Q: What is the target, and where does the binder sit?

A: It is the Smr domain of endonuclease MutS2 from Geobacillus sp. The site is an exposed strand edge with neighboring helices and loops. An 87-residue minibinder pairs a strand with that edge and rests helices beside it. All structures and binding outcomes here come from computation, not measurement.

Q: Here is the target: LDLRGERYEDAIVRLEKYIDDALLAGYPRVSIIHGKGTGALRKGVQEFLKKHRSVKNFHFGEANEGGTGVTIVELK

And the starting binder: DDEERKEYIRRIGKLFEERDVKKLREVADLLEEKAKEKGSSDLRFIASEIRNNIKIIEENGGEYIAIIIMPTKKARKIVIEVLKKVQ

This is the structural model for those sequences.
């Protein structure tokens, strides 16, 4: 995937590191704010989350939470 | 409270959606100041992520990914208060 302004691979590396940091700090929930854009970054983020061993579940934000521009993640 | 958690997420999302580097920097500075005053790891963690995304926006002008923790209720209220000042 070619994400404008940021390579997909770079974004996933940052995401993985942040999730590890959040787990070590004991945060059970994080919000990923990625915008709606063309949908490529959003899809890439969710494919990564589906495969991550420390992710319990995730879903889009509700309309008053940023909608499909935000993914809410619960960590194990 | 569930409504406050949603307001927190919504306001942070709006901050990044605007892509106003000056405003992002101001918020990060204010949150770091509050983190020192309160001894808050939550506020420091949030401010750090905001600063990381400023570099991405300035360098590339592209899509951002901001990953924000859900902080304690006290920290969340402080963040909302700071965001109201710039929104």
């Amino acid at each position: 995937l070619d994400l404008r302004g940021e390579r997909y691979e770079d974004a996933i590396v940052r995401l993985e590191k942040y999730i590890d940091d959040a787990l070590l700090a004991g945060y059970p929930r994080v919000s990923i704010i990625h915008g709606k854009g063309t949908g490529a970054l959003r899809k890439g983020v969710q494919e990564f989350l589906k495969k991550h061993r420390s992710v319990k579940n995730f879903h889009f934000g509700e309309a008053n939470e940023g909608g499909t521009g935000v993914t809410i993640v619960e960590l194990k | 409270d569930d409504e406050e958690r949603k307001e927190y997420i919504r306001r942070i999302g709006k901050l990044f959606e605007e892509r106003d580097v000056k405003k992002l920097r101001e918020v990060a500075d204010l949150l770091e100041e509050k983190a020192k005053e309160k001894g808050s790891s939550d506020l420091r963690f949030i401010a750090s992520e905001i600063r990381n995304n400023i570099k991405i926006i300035e360098e590339n002008g592209g899509e951002y990914i901001a990953i924000i923790i859900m902080p304690t209720k006290k920290a969340r209220k402080i963040v909302i208060e700071v965001l109201k000042k710039v929104q």

What comes of replacing binder Ser41 with Gly, together with Ile68 to Met?

A: Predicted affinity falls, so the parent sequence, the best design so far, stays. Ser41 grazes target Tyr27, and the Ile68 backbone pairs with target Ser31. The variant has no reliable placement. Glycine may loosen helix 3, but neither replacement is isolated.

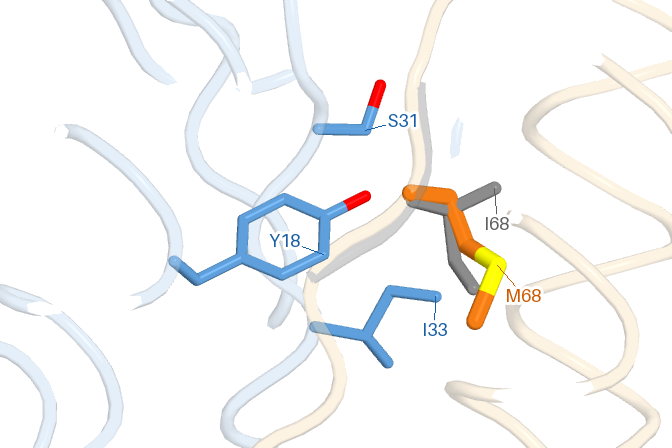
Ile68 to Met near target Tyr18, Ser31 and Ile33, with the old side chain gray, the new one orange and target residues blue. Each close-up shows one of several predicted models, with close polar atoms joined by dashes; only those that persist from model to model count as bonds in the text.

Q: What about Ile56 to His with Ile65 to Gln?

A: This is computed to be very unfavorable, with no dependable pose. Ile56 lies against target Arg14, and Ile65, on the binder's strand, against target Ala11 and Leu41. That nonpolar patch probably suits glutamine poorly.

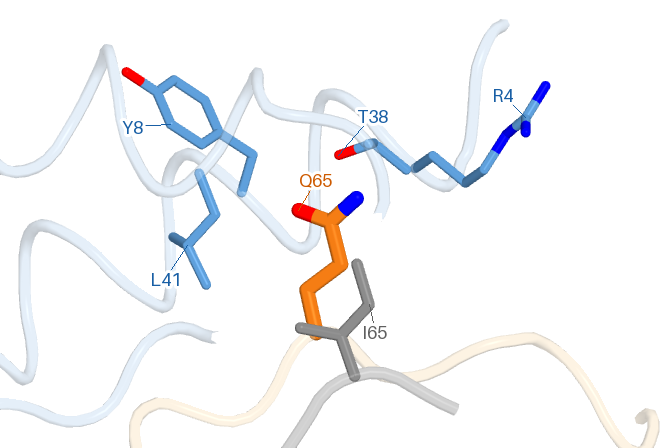
Ile65 to Gln, with the old binder overlaid on the new pose, and target Arg4, Tyr8, Thr38 and Leu41.

Q: And Ile65 to Ala with Ile68 to Leu?

A: Predicted affinity falls sharply, and placement is again uncertain. Alanine may be too small for the patch Ile65 covers, though Leu68 could contribute.

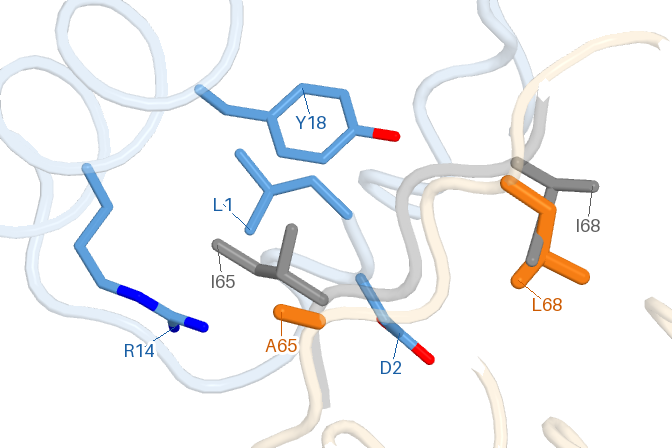
Ile65 to Ala and Ile68 to Leu, with the old binder overlaid on the new pose, and target Leu1, Asp2, Arg14 and Tyr18.

Q: In helix 3, how do Asn53 to Asp and Ile56 to Val fare?

A: Predicted affinity is about level, so neither is kept. Asp53 turns a glancing contact with target Arg14 into a salt bridge, and Val56 still touches that arginine. The charge pair may barely repay the cost of shedding water.

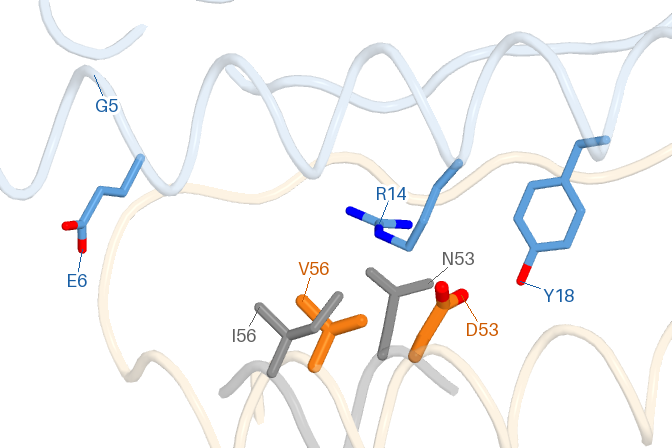
Asn53 to Asp and Ile56 to Val, with target Gly5, Glu6, Arg14 and Tyr18.

Q: Ile9 to Val with Phe45 to Leu?

A: The step is computed to be neutral, and the parent sequence stands. In helix 1, Val9 keeps target Glu65 and Ile72 and adds Val70. In helix 3, Leu45 keeps target Tyr27 but loses Asp21.

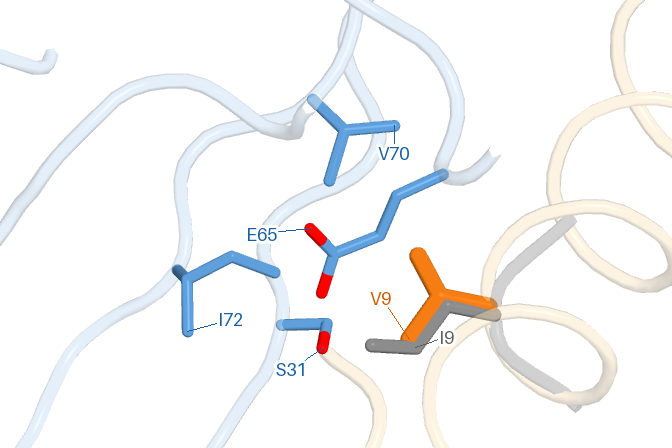
Ile9 to Val, with target Ser31, Glu65, Val70 and Ile72.

Q: What follows from Ile67 to Arg and Met70 to Gln?

A: Predicted affinity falls steeply, and no convincing complex emerges. Ile67 nestles among target Leu15, Tyr18, Val30 and Ile32, while the Met70 backbone bonds to target Arg29. Burying a charge at 67 is the likelier problem.

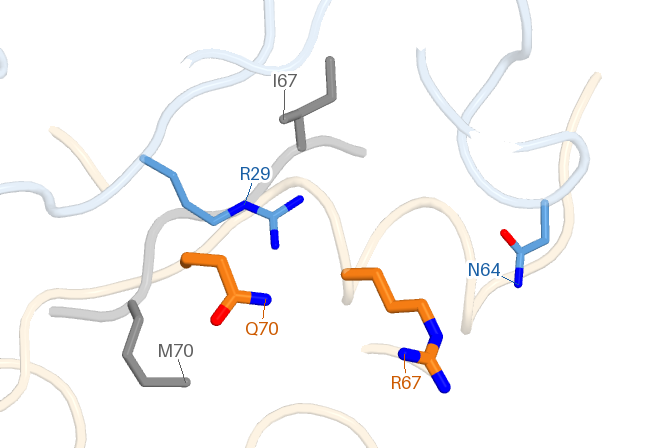
Ile67 to Arg and Met70 to Gln, with the old binder overlaid on the new pose, and target Arg29 and Asn64.

Q: And Gly61 to Glu?

A: Predicted affinity rises greatly, and this becomes the parent sequence. Gly61, in the loop before the strand, has no lasting partner. Glu61 makes both a salt bridge and a backbone hydrogen bond with target Arg4. Binder Gly62 also pairs with that arginine's backbone, and binder Asn60 bonds to target Glu6, so one replacement seems to anchor the loop.

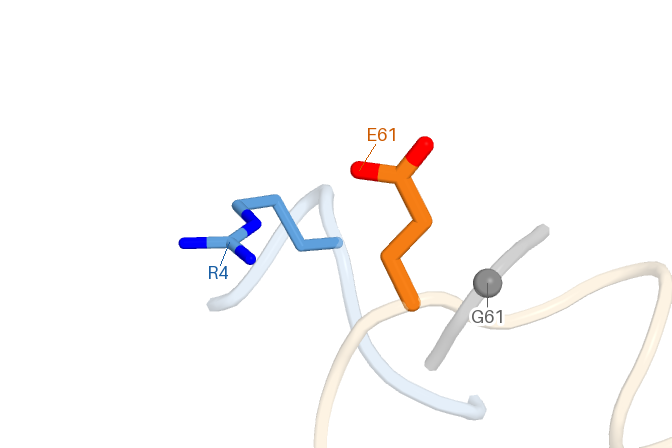
Gly61 to Glu, with target Arg4.

Q: How about Ile9 to Lys with Ile68 to Thr?

A: The pair is computed to be strongly unfavorable, leaving no trustworthy pose. Ile9 touches target Glu65 and Val70, and Ile68 touches target Ile33. Losing nonpolar surface at both places may be too costly.

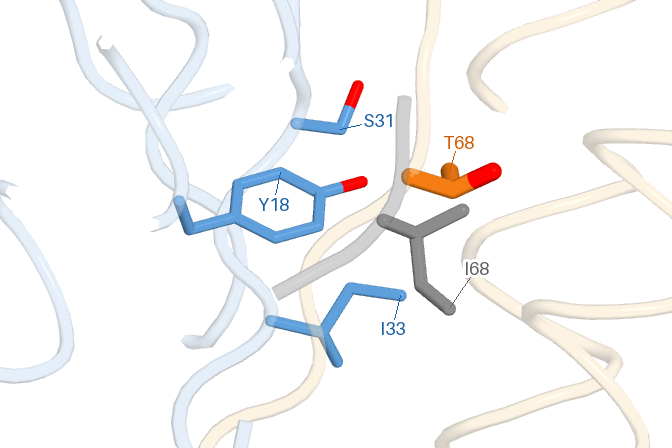
Ile68 to Thr, with target Tyr18, Ser31 and Ile33.

Q: Ile9 to Leu with Ala66 to Glu?

A: There is a large fall in predicted affinity, with no settled placement. The Ala66 backbone pairs with target Ile33, where a bigger, charged side chain may disrupt the strands. Leucine could also fit differently against target Glu65 and Val70.

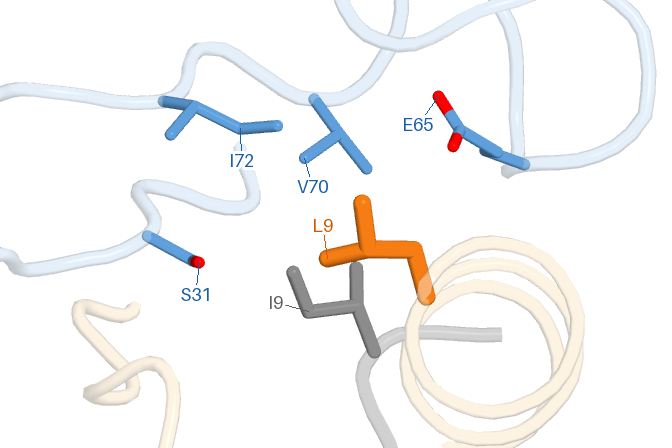
Ile9 to Leu, with target Ser31, Glu65, Val70 and Ile72.

Q: What do Ile9 to Thr and Ile56 to Val give?

A: Predicted affinity rises slightly, and both are carried forward. Thr9 still meets target Glu65 and Val70, and Val56 still meets target Arg14, so the contacts do not explain the gain.

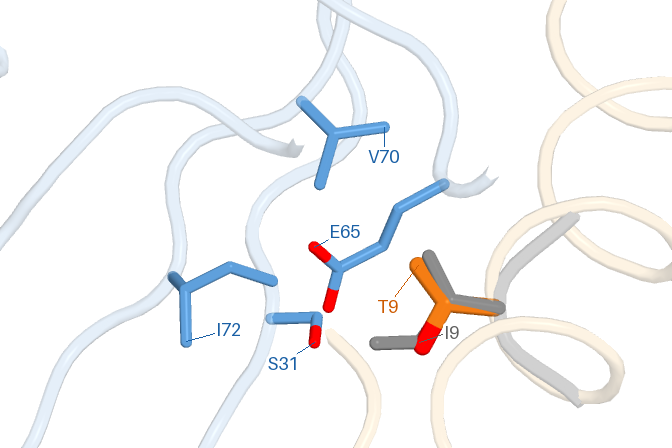
Ile9 to Thr, with target Ser31, Glu65, Val70 and Ile72.

Q: And Arg10 to Lys with Asn60 to Asp?

A: Though conservative, these are computed to be very unfavorable. Lys10 loses arginine's hydrogen bond to the target Asn64 backbone. Asp60 trades target Gly5 and Glu6 for a salt bridge with target Arg7, and binder Glu61 and Gly62 lose their backbone bonds to target Arg4. The new attraction may pull the loop out of register.

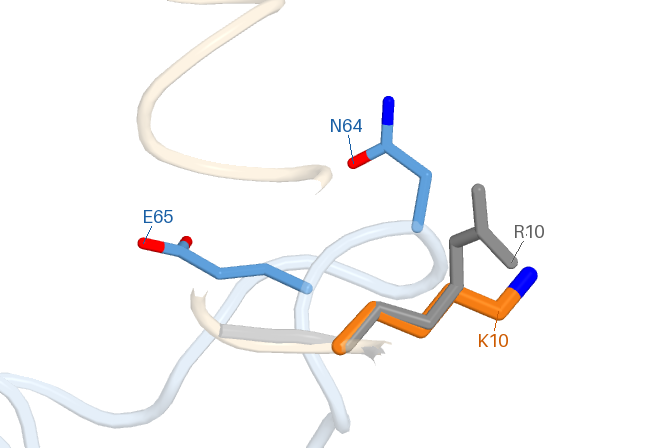
Arg10 to Lys, with target Asn64 and Glu65.

Q: Tyr64 to Asn with Ile65 to Phe?

A: Predicted affinity falls. Binder Asn64 loses tyrosine's backbone bond and packing with target Gly35. Phe65 reaches further, adding target Leu15 and His34, but loses a backbone bond to target Glu6. The extra packing apparently fails to offset the disturbed loop.

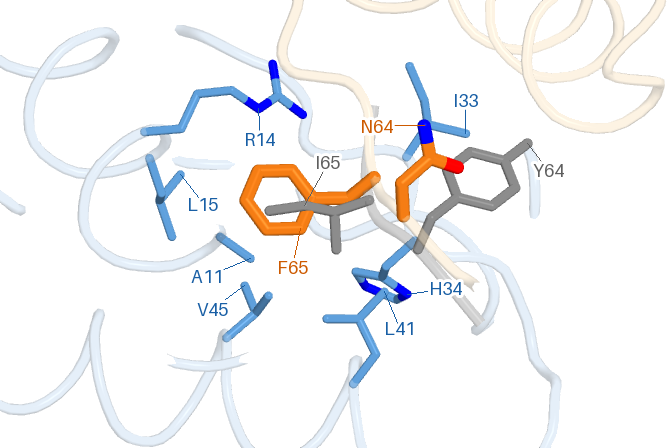
Tyr64 to Asn and Ile65 to Phe, with target Ala11, Leu15, His34, Leu41 and Val45.

Q: What about Thr9 to Ile with Asn60 to Val?

A: Predicted affinity hardly moves, so the parent sequence stays. Position 9 keeps its partners. Val60 rests on target Gly5 and Glu6 without asparagine's hydrogen bond, suggesting that bond is dispensable.

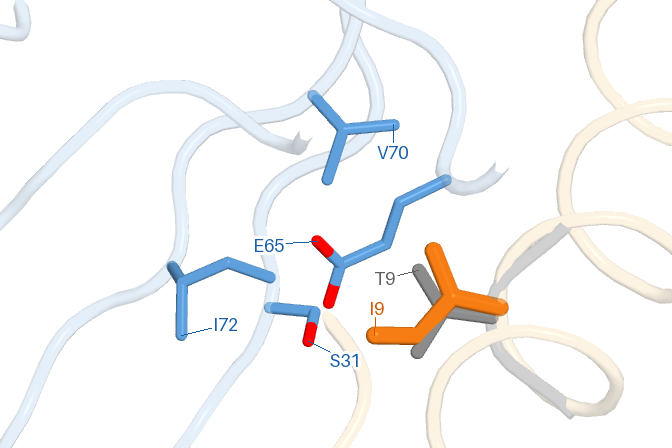
Thr9 to Ile, with target Ser31, Glu65, Val70 and Ile72.

Q: Glu63 to Ser with Met70 to Asn?

A: This is computed to be roughly neutral and is not kept. Ser63 gives up glutamate's hydrogen bonds along target Thr38 to Arg42 but pairs with the target Arg4 backbone, perhaps compensating. Asn70 preserves the contacts with target Arg29.

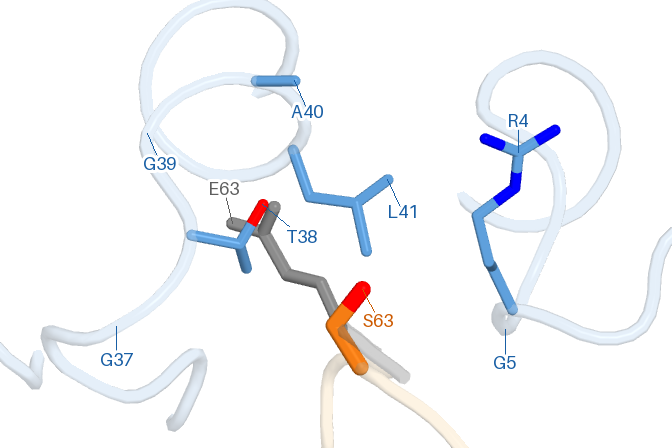
Glu63 to Ser, with target Arg4, Thr38, Gly39, Ala40 and Leu41.

Q: How do Gly13 to Ala and Ile68 to Met fare?

A: They are computed to be favorable, and both join the parent sequence. Ala13 sits against target Ile33, which glycine only skims, and may also steady helix 1. Met68 keeps the backbone bond to target Ser31 but loses isoleucine's packing. That points toward alanine, although no step separates the two.

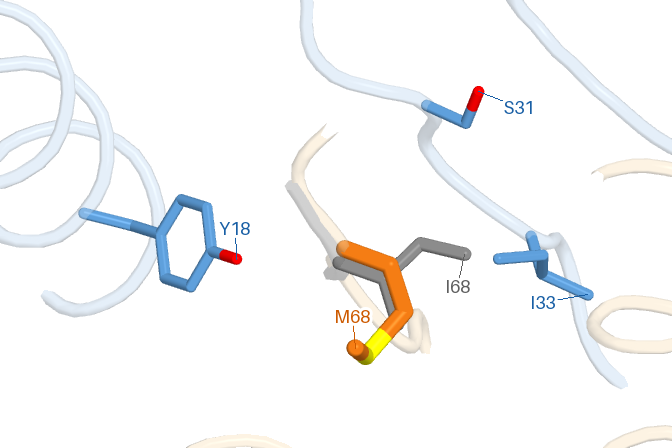
Ile68 to Met, with target Tyr18, Ser31 and Ile33.

Q: Glu49 to Lys with Glu63 to Leu?

A: Predicted affinity is essentially unchanged, and neither is adopted. Lys49 stays on target Tyr18 and adds a salt bridge to target Asp21. Leu63 exchanges hydrogen bonds for packing on target Leu1, Leu3, Arg7 and Tyr8, while binder Ala13 and Phe16 leave target Ile33. Gains and losses may cancel.

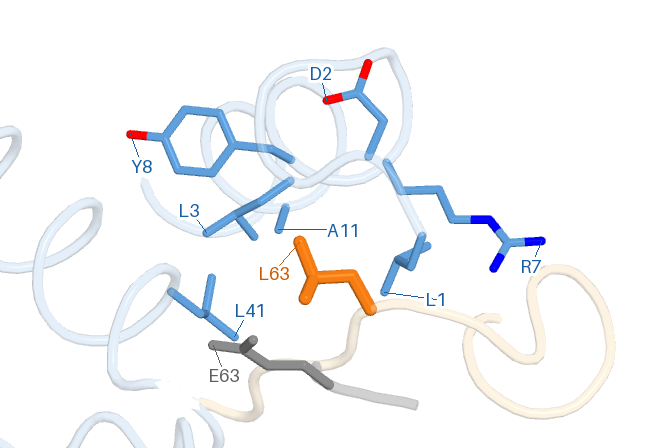
Glu63 to Leu, with target Leu1, Leu3, Arg7, Tyr8 and Leu41.

Q: And Val56 to Ser with Met68 to Leu?

A: This step is computed to be unfavorable. Ser56 hydrogen-bonds to target Arg14 instead of packing against it, while Leu68 retains the bond to target Ser31. The arginine's long stem may prefer a nonpolar neighbor, though leucine could share the blame.

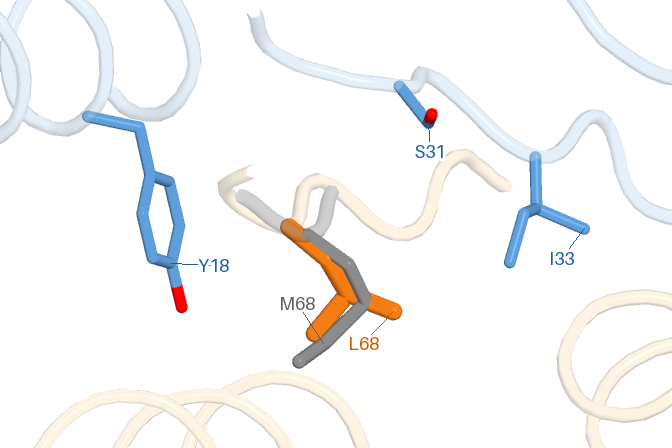
Met68 to Leu, with target Tyr18, Ser31 and Ile33.

Q: What about Ser41 to Ile with Gly62 to Glu?

A: Predicted affinity falls heavily. Position 41 still only brushes target Tyr27, but binder Glu62 loses glycine's backbone bond to target Arg4 and scarcely reaches target Lys36. The loop may need a backbone shape that glycine adopts most easily.

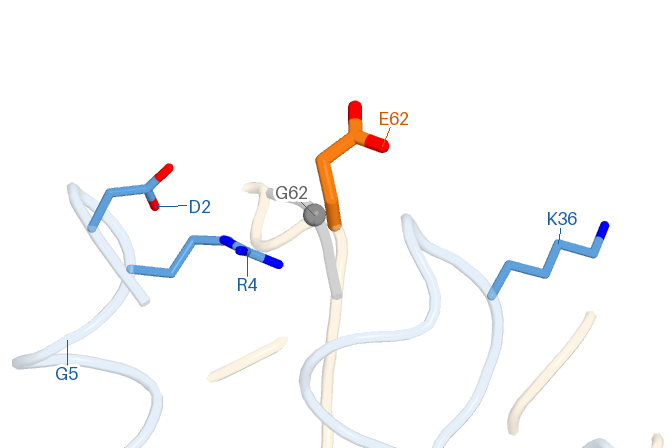
Gly62 to Glu, with target Asp2, Arg4, Gly5 and Lys36.

Q: Which design comes out best?

A: It carries Ile9 to Thr, Gly13 to Ala, Ile56 to Val, Gly61 to Glu and Ile68 to Met. Its interface is confidently modelled, and its predicted affinity is far above that of the start.

Its sequence is: DDEERKEYTRRIAKLFEERDVKKLREVADLLEEKAKEKGSSDLRFIASEIRNNIKVIEENEGEYIAIMIMPTKKARKIVIEVLKKVQ

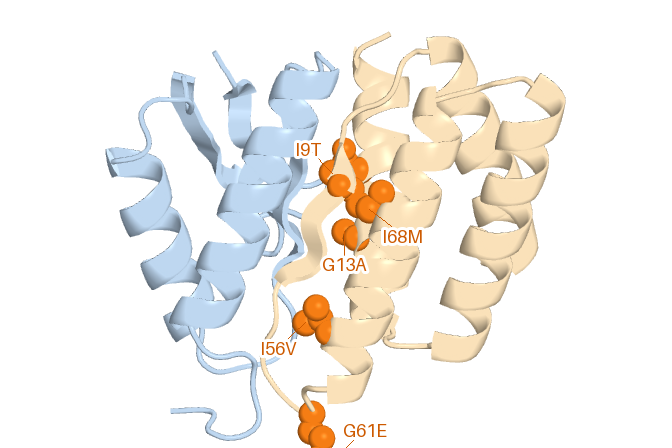
The final complex, with the target pale blue, the binder pale orange and side chains that differ from the start as orange spheres.

Q: So what does this target want from a binder?

A: The predictions favor backbone pairing from binder positions 66, 68 and 70 to target Ile33, Ser31 and Arg29, with a small Ala66 and with isoleucines at 65 and 67 covering nonpolar patches. The clearest gain is Glu61 against target Arg4, beside a retained Gly62.

Around that core, they favor a nonpolar residue at 56 against target Arg14, and Ala13, with Met68, near target Ile33. Binder Arg10 remains on target Asn64, and binder Asp42 and Phe45 on target Tyr27. Position 9 accepts Ile, Val or Thr, and position 63 accepts Glu, Ser or Leu.

With the caution that these come from paired replacements, the predictions argue against charge at 66 or 67, a polar, tiny or bulky residue at 65, and acids at 60 or 62. An added salt bridge is not enough in itself: the one computed to help arrives together with new backbone pairing.